A helical surface that mixes greasy side chains with lysines and arginines poses a double problem: a binder must exclude water from the hydrocarbon without stranding the nearby charges. Here the surface belonged to the bacterial small ribosomal subunit protein uS15, and the binder was a nanobody of 122 residues. All structures and outcomes below came from computational prediction, and real binding may differ.

The target sequence: MLTQKAKEKVIEQHKIHETDSGSSEVQVALLSEEILRLISHLKKHPKDFSSKRGLLRQVAKRRTLLAYLKHESPKRYVALAKKLGIKAA

The starting nanobody: QVQLQESGGGLVQPGGSLTLSCAASGYIDPAGVDGWFRQAPGKENEGVAAIYDDGGSTTYADSVKGRFTISRDNAKDTVYLRMNSLKPEDTAIYYCASIQGRRKTGPVYMYWGQGTQVTVSS

Predicted complex (target, then binder):
Amino acid sequence: MLTQKAKEKVIEQHKIHETDSGSSEVQVALLSEEILRLISHLKKHPKDFSSKRGLLRQVAKRRTLLAYLKHESPKRYVALAKKLGIKAA
Amino acid sequence: QVQLQESGGGLVQPGGSLTLSCAASGYIDPAGVDGWFRQAPGKENEGVAAIYDDGGSTTYADSVKGRFTISRDNAKDTVYLRMNSLKPEDTAIYYCASIQGRRKTGPVYMYWGQGTQVTVSS
């Protein structure tokens, strides 16, 4: 789980403009950071089954948002995919 | 560059079985999680099963627990989903995914296959 300070840092790094705190890019970036933290957490706590279920939910949610962004703005999708290392096809 | 290719889908009767395969090619940094996801017509994406790099522990969606088994053969870079006791509700396009950290401090990389159709119909 990201702290409030970590969330603010991710928002600042991915905003489209000064007031952007909820765009698809920001939400995908927050989910990406949470997925990384869950993976690292689970290496140390492999019996945390609640976190394992949460990881699956976060991955599915991120896929839905990426599909939405790709449909709405292919250019923004490609740029975000390159930044996050997602295949841009 | 990692590529994932699913195979093993098809049409099966209720109560039947299928095994899906997900073969990986290209550079693969050992990942934390490999998994299967599915999407039925008109429904959201659902995580079905995942296998972890902590000795191979697994998780399953409640809807498939006891019926599906995920496994991984690291020598073949292949992840499997054995599906038993299939129900019409299992009809969907199944996608494999691999979640990898290319570097410990780098961004998350998530690779997806193109999907394989599973249809359970009498």

Residues are numbered sequentially along each chain, not by an antibody convention. Mutations always refer to the binder. Each mutant was made from, and compared with, the parent sequence, meaning the best design up to that point.

## Mutant 1: Y52G+D54E+Y109N

The predicted verdict on Y52G+D54E+Y109N was reduced binding. In the parent's CDR2 loop, Y52 lay against target K52 and L55 and hydrogen-bonded to the K52 backbone, while D54 touched target P46 and formed a salt bridge with that same lysine. In CDR3, Y109 rested on target G85. The mutant could not be placed reliably, so the cost of losing either ring or lengthening the acid remained unknown.

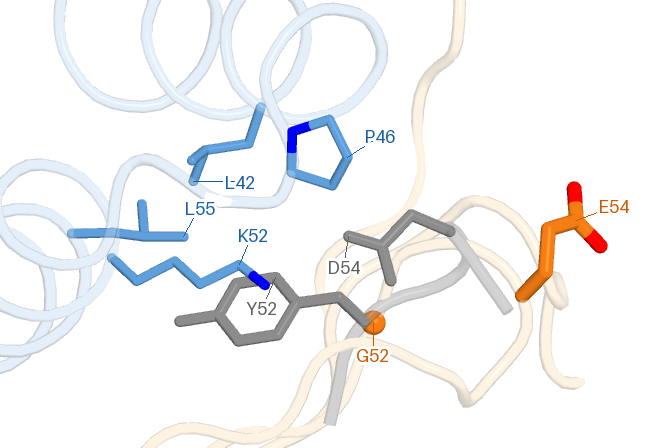
Y52G and D54E overlaid on the parent's pose near target P46, K52 and L55, with old side chains gray, new ones orange and target residues blue. In every panel, a dashed line is a polar contact in that particular model; the text goes by what most predictions agree on, which may be fewer bonds.

## Mutant 2: Y52K+D54Y+Y109L

Applied to this binder, Y52K+D54Y+Y109L was predicted to be highly detrimental. No dependable binding geometry emerged. The mutations put a positive charge where the ring had met target K52, removed that lysine's acidic partner and shrank the side chain beside target G85. Repulsion was plausible, but the three effects could not be separated.

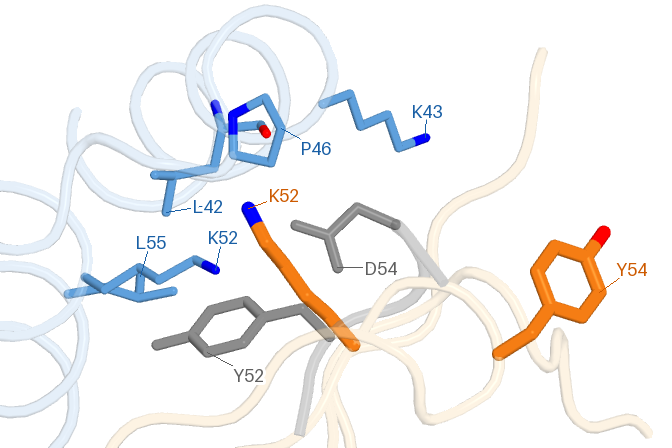
Y52K and D54Y overlaid on the parent's pose near target L42, P46, K52 and L55.

## Mutant 3: P107W

With P107W present, the binder's hold on the target was expected to stay about the same. The CDR3 proline had touched target L84, and tryptophan reached both L84 and G85. Covering more surface was evidently not enough, and the parent sequence was retained.

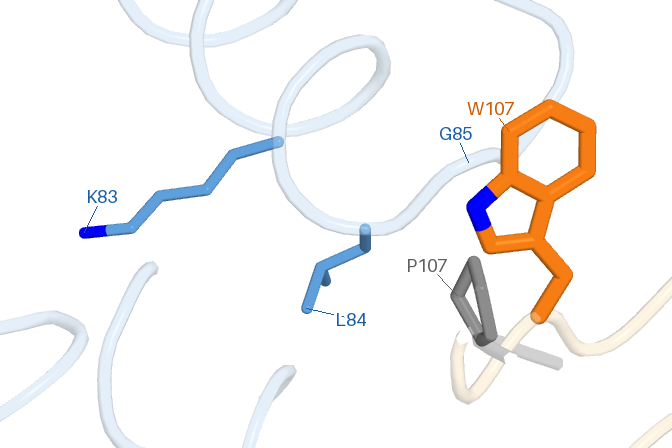
P107W beside target K83, L84 and G85.

## Mutant 4: D53L

Relative to the parent sequence, D53L was likely neutral for binding. This CDR2 aspartate had formed a salt bridge with target K43, whereas leucine found no lasting partner. Binder T59 replaced A50 against target L56, Y52 lost its backbone hydrogen bond, and D54 left target P46. The salt bridge seemed dispensable, perhaps because water competes well for exposed charges.

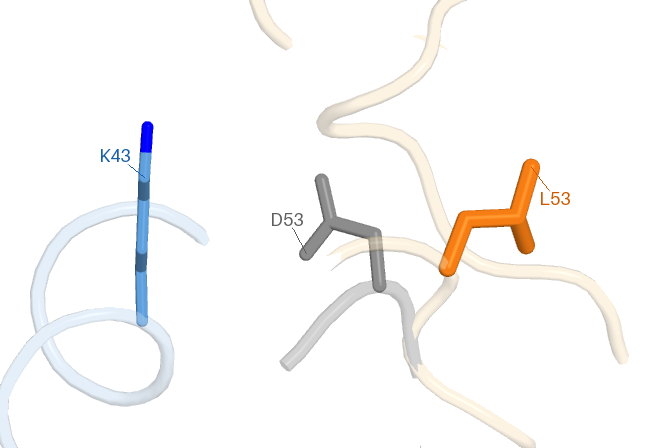
D53L beside target K43.

## Mutant 5: Y52L+S57R+Y109F

The computed verdict on Y52L+S57R+Y109F was sharply reduced binding. Leucine replaced the ring against target K52 and L55, arginine replaced a CDR2 serine hydrogen-bonded to target K52, and the ring beside target G85 lost its hydroxyl. An arginine so near a lysine may have been unfavorable, but the mutant's position was too uncertain to tell.

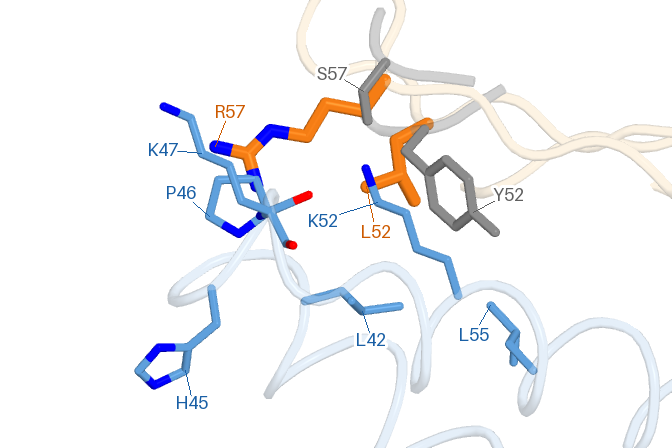
Y52L and S57R overlaid on the parent's pose near target P46, K47, K52 and L55.

## Mutant 6: Y52R+I99L+P107E

In this binder, Y52R+I99L+P107E was predicted to be very damaging. It brought a positive charge toward target K52, reshaped the CDR3 side chain touching target V59 and set an acid by target L84. Again no trustworthy complex resulted. Every mutant lacking Y52 had so far fared poorly, although each carried other mutations too.

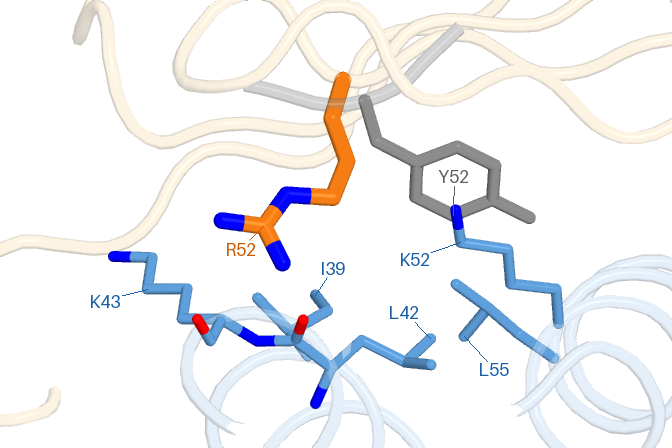
Y52R overlaid on the parent's pose near target L42, K43, K52 and L55.

## Mutant 7: P107R

Provided P107R was present, the binder's hold was expected to tighten. Arginine kept proline's contact with target L84 and added G85, while neighboring binder V108 gained target S32. Tryptophan had reached the same target residues without benefit, so those contacts alone did not explain the gain; a small adjustment of the loop may have contributed. P107R entered the parent sequence.

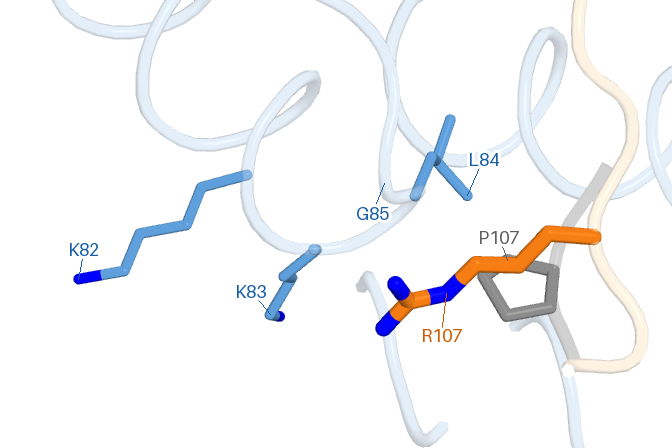
P107R beside target K82, K83, L84 and G85.

## Mutant 8: Y52F

Compared with the new parent, Y52F was likely beneficial for binding. Tyrosine had touched target K52 and hydrogen-bonded to its backbone. Phenylalanine gave up that bond but nestled among target L42, K52 and L55, and binder T59 gained target L56. A hydroxyl is costly to strip of water, and removing it probably let the ring settle against the leucines. Y52F was carried forward.

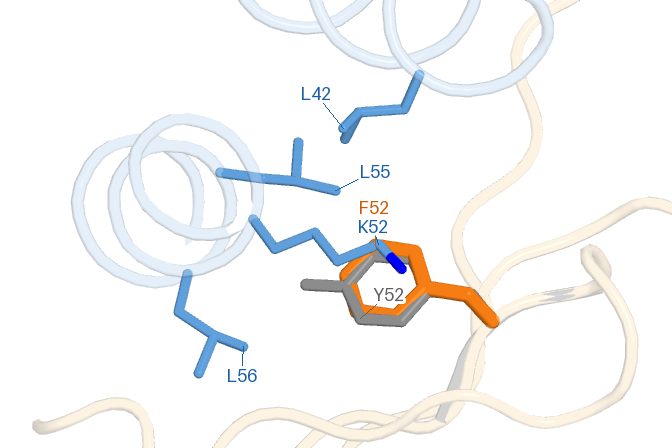
Y52F among target L42, K52, L55 and L56.

## Mutant 9: R103H

The predicted verdict on R103H was essentially unchanged binding. The CDR3 arginine had only grazed target L36 and S40, and histidine made no persistent contact. There was apparently little to lose at this peripheral position, and R103 stayed.

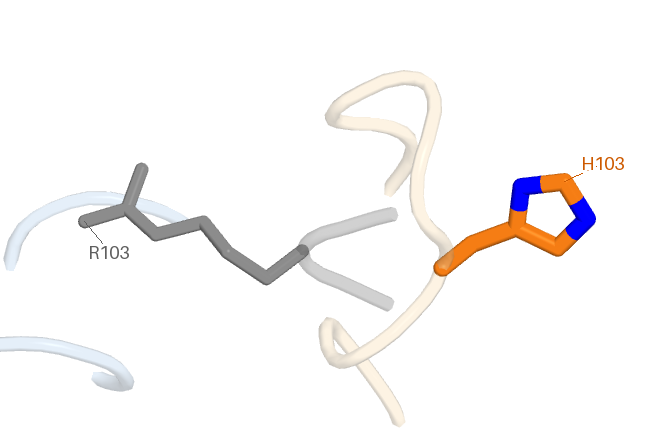
R103H, with the parent overlaid on the mutant's pose and no target residue near enough to draw.

## Mutant 10: F52T

Applied alone, F52T was predicted to be severely detrimental to binding. Threonine kept none of the ring's contacts with target L42, K52 and L55, and binder D54 lost both target P46 and its salt bridge to target K52. New contacts from binder S57 to target P46, and from the binder T58 backbone to target K52, did not compensate. This single mutation suggested that the ring both covered the hydrophobic patch and held CDR2 in position.

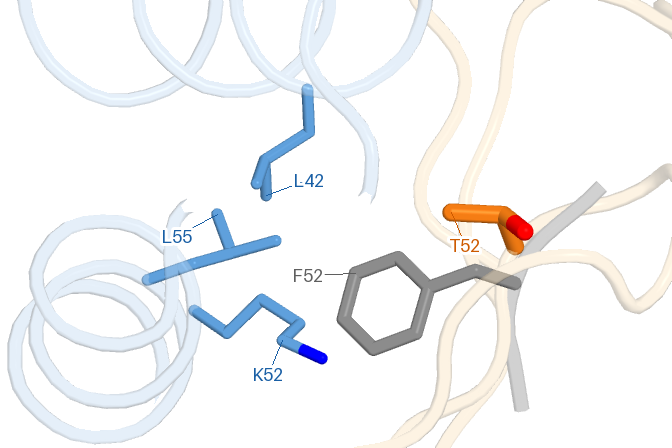
F52T beside target L42, K52 and L55.

## Mutant 11: D53S+I99G+G101L

With D53S+I99G+G101L, the binder's hold was expected to loosen greatly. In this parent, D53 only brushed target K43, I99 lay against target V59, and G101 in CDR3 skimmed target L36 and I39. The mutant had no reliable placement. Since D53 had been replaceable earlier, a cavity at position 99 or crowding at 101 seemed the likelier cause.

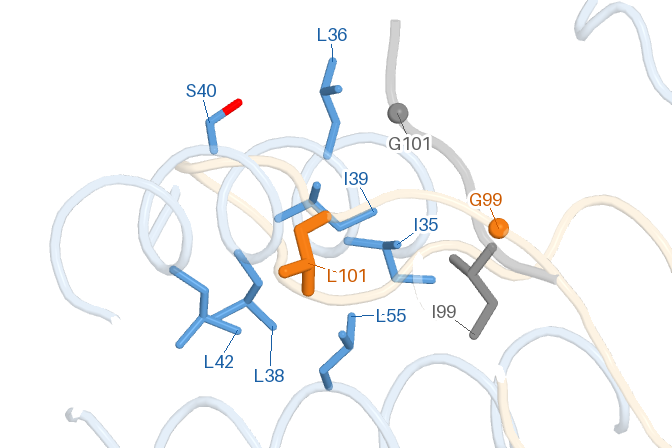
G101L and I99G overlaid on the parent's pose near target I35, L36, I39 and L55.

## Mutant 12: G101S+V108L+M110I

Relative to its parent, G101S+V108L+M110I was likely beneficial for binding. Serine made firm contact with target I39, which glycine had scarcely reached. Leucine kept valine's contacts with target S32, I35 and L36 and extended to R62. Isoleucine retained target V59 and R62 but gave up methionine's contact with I35, and binder R107 left target L84.

These modest changes in CDR3 probably improved its fit to the largely nonpolar helical face, although none could be credited individually. All three joined the parent sequence.

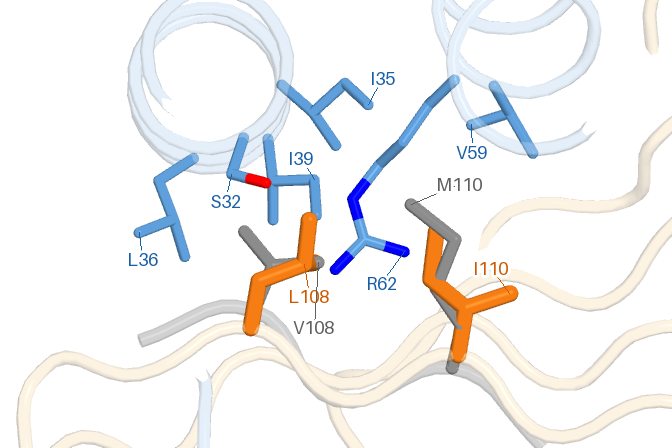
V108L and M110I among target S32, I35, L36, V59 and R62.

## Mutant 13: V33S+F52M+I99F

The computed verdict on V33S+F52M+I99F was much weaker binding. In CDR1, serine lost valine's contact with target L55. Methionine at 52 still met target L42 and L55 but no longer K52. Phenylalanine at 99 touched target L55 as well as V59, while binder S101 lost target I39. Disturbing several side chains around one leucine may have spoiled a fit that depended on shape as well as hydrophobicity.

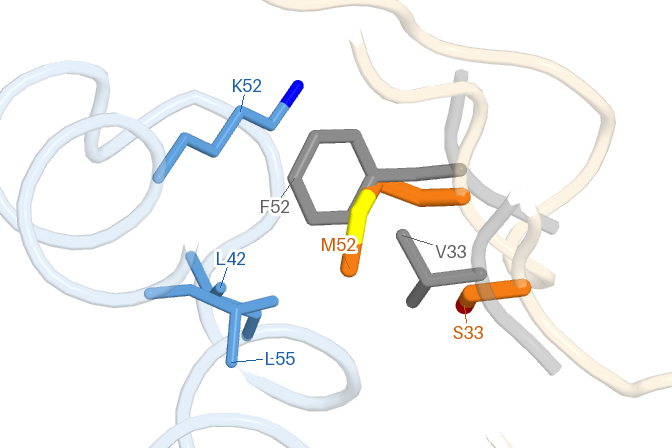
F52M and V33S beside target L42, K52 and L55.

## Mutant 14: I99V

In this binder, I99V was predicted to be neutral. Valine, one carbon smaller and similarly branched, preserved the contact with target V59. The extra carbon apparently mattered little, and I99 was kept.

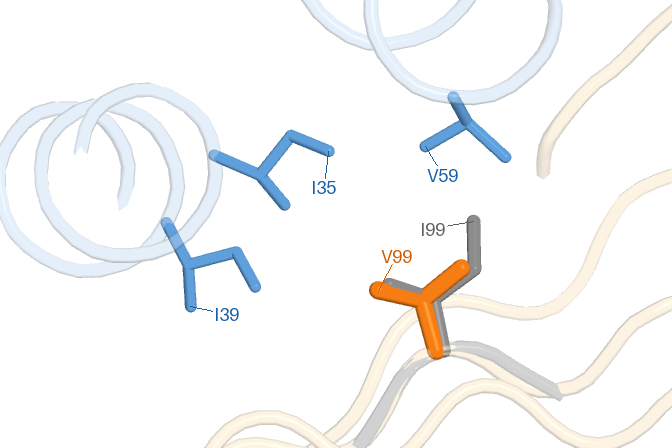
I99V near target I35, I39 and V59.

## Mutant 15: A31N+G106K+L108F

With A31N+G106K+L108F in place, the binder's hold was expected to change little. In CDR1, asparagine lost alanine's faint contact with target K43; in CDR3, lysine only skirted target L36, as glycine had. Phenylalanine added target I39 to leucine's contacts, but binder V33, I99 and S101 lost target L55, V59 and I39, respectively. Gains and losses may have canceled, and the parent stood.

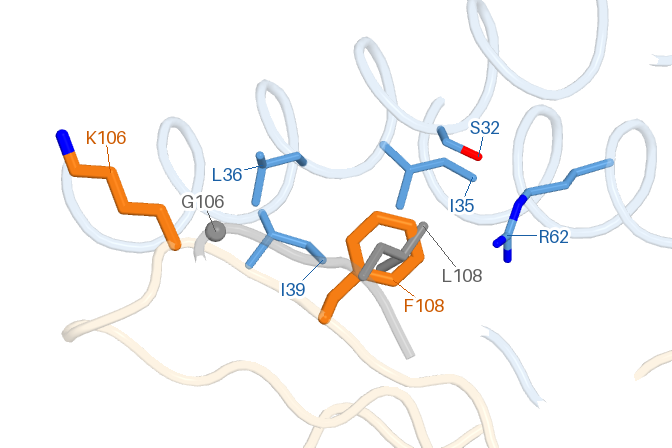
L108F and G106K near target S32, I35, L36, I39 and R62.

## Mutant 16: S101R

Against the parent sequence, S101R was likely neutral for binding. Arginine kept serine's contact with target I39 and added L36, with no new salt bridge. The position could evidently accommodate a long, flexible side chain without profiting from it, and S101 remained.

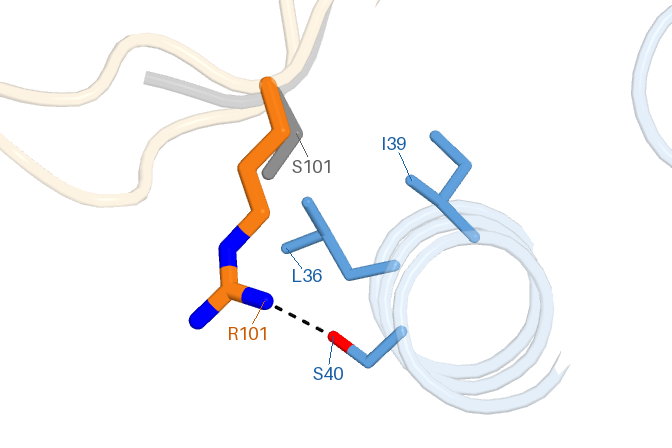
S101R beside target L36, I39 and S40.

## Mutant 17: Y109F

The predicted verdict on Y109F was little change in binding. Without its hydroxyl, the ring only just reached target G85. This loop contact therefore seemed to contribute little, and Y109 was retained.

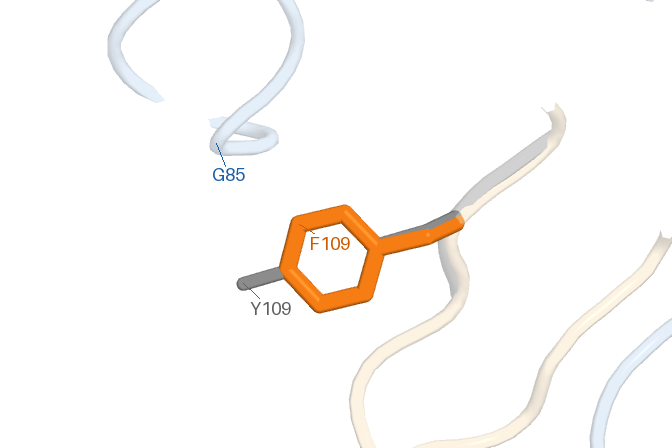
Y109F beside target G85.

## Mutant 18: D54W

Applied to this binder, D54W was predicted to be neutral. Tryptophan gave up aspartate's contact with target P46 and its salt bridge to target K52. Instead it lay against target I39, L42 and K43 and hydrogen-bonded to the L42 backbone. Two quite different chemistries appeared to serve about equally well, and D54 stayed.

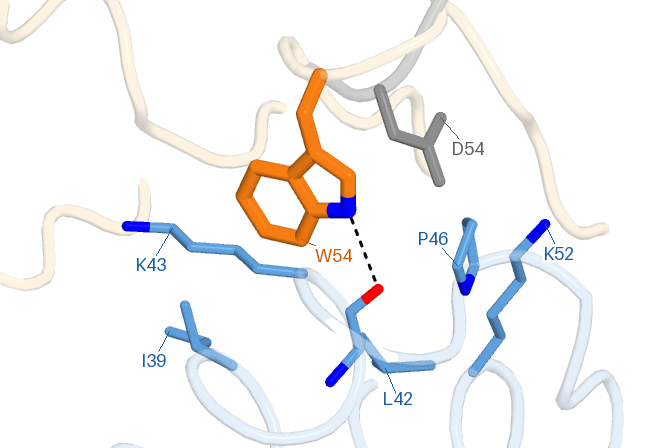
D54W among target I39, L42, K43, P46 and K52.

## What the target favored

The best design was mutant 12, which carried Y52F+G101S+P107R+V108L+M110I. It was predicted to bind far better than the starting nanobody, with a confidently modelled interface.

Its sequence: QVQLQESGGGLVQPGGSLTLSCAASGYIDPAGVDGWFRQAPGKENEGVAAIFDDGGSTTYADSVKGRFTISRDNAKDTVYLRMNSLKPEDTAIYYCASIQSRRKTGRLYIYWGQGTQVTVSS

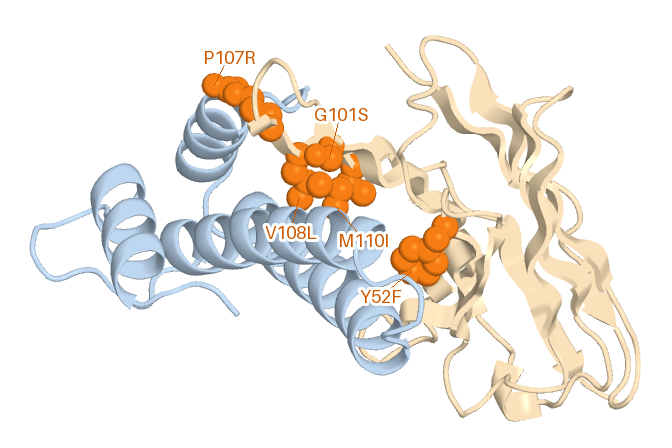
The final complex, with the target pale blue, the binder pale orange and side chains that differ from the start shown as orange spheres.

The predictions favored close nonpolar contact with the target's helices. The clearest preference was at binder position 52, where phenylalanine met target L42, L55 and K52. In CDR3, they favored isoleucine or valine at 99 against target V59, and the combination of S101, L108 and I110 across target I35, L36, I39, V59 and R62. Arginine was preferred at 107, although it kept no steady contact in the final complex. Binder V33 touched target L55, and framework F37 and W112, never varied, covered target L56, V59, A60 and R63.

Polar partners ringed this core. Binder D54 and S57 engaged target K52, and binder D62 paired with target R53, but the salt bridges tested, from binder positions 53 and 54, were replaceable. Binder K65 and R103 remained near the like charges of target R53 and K43, respectively.

Above all, the predictions argued against giving up the aromatic ring at binder position 52. With less certainty, because other mutations accompanied them, they disfavored glycine at 99, serine at 33 and new positive charges beside target K52. Extra bulk at positions 54 and 101, or tryptophan at 107, reached more of the target without any predicted gain in binding.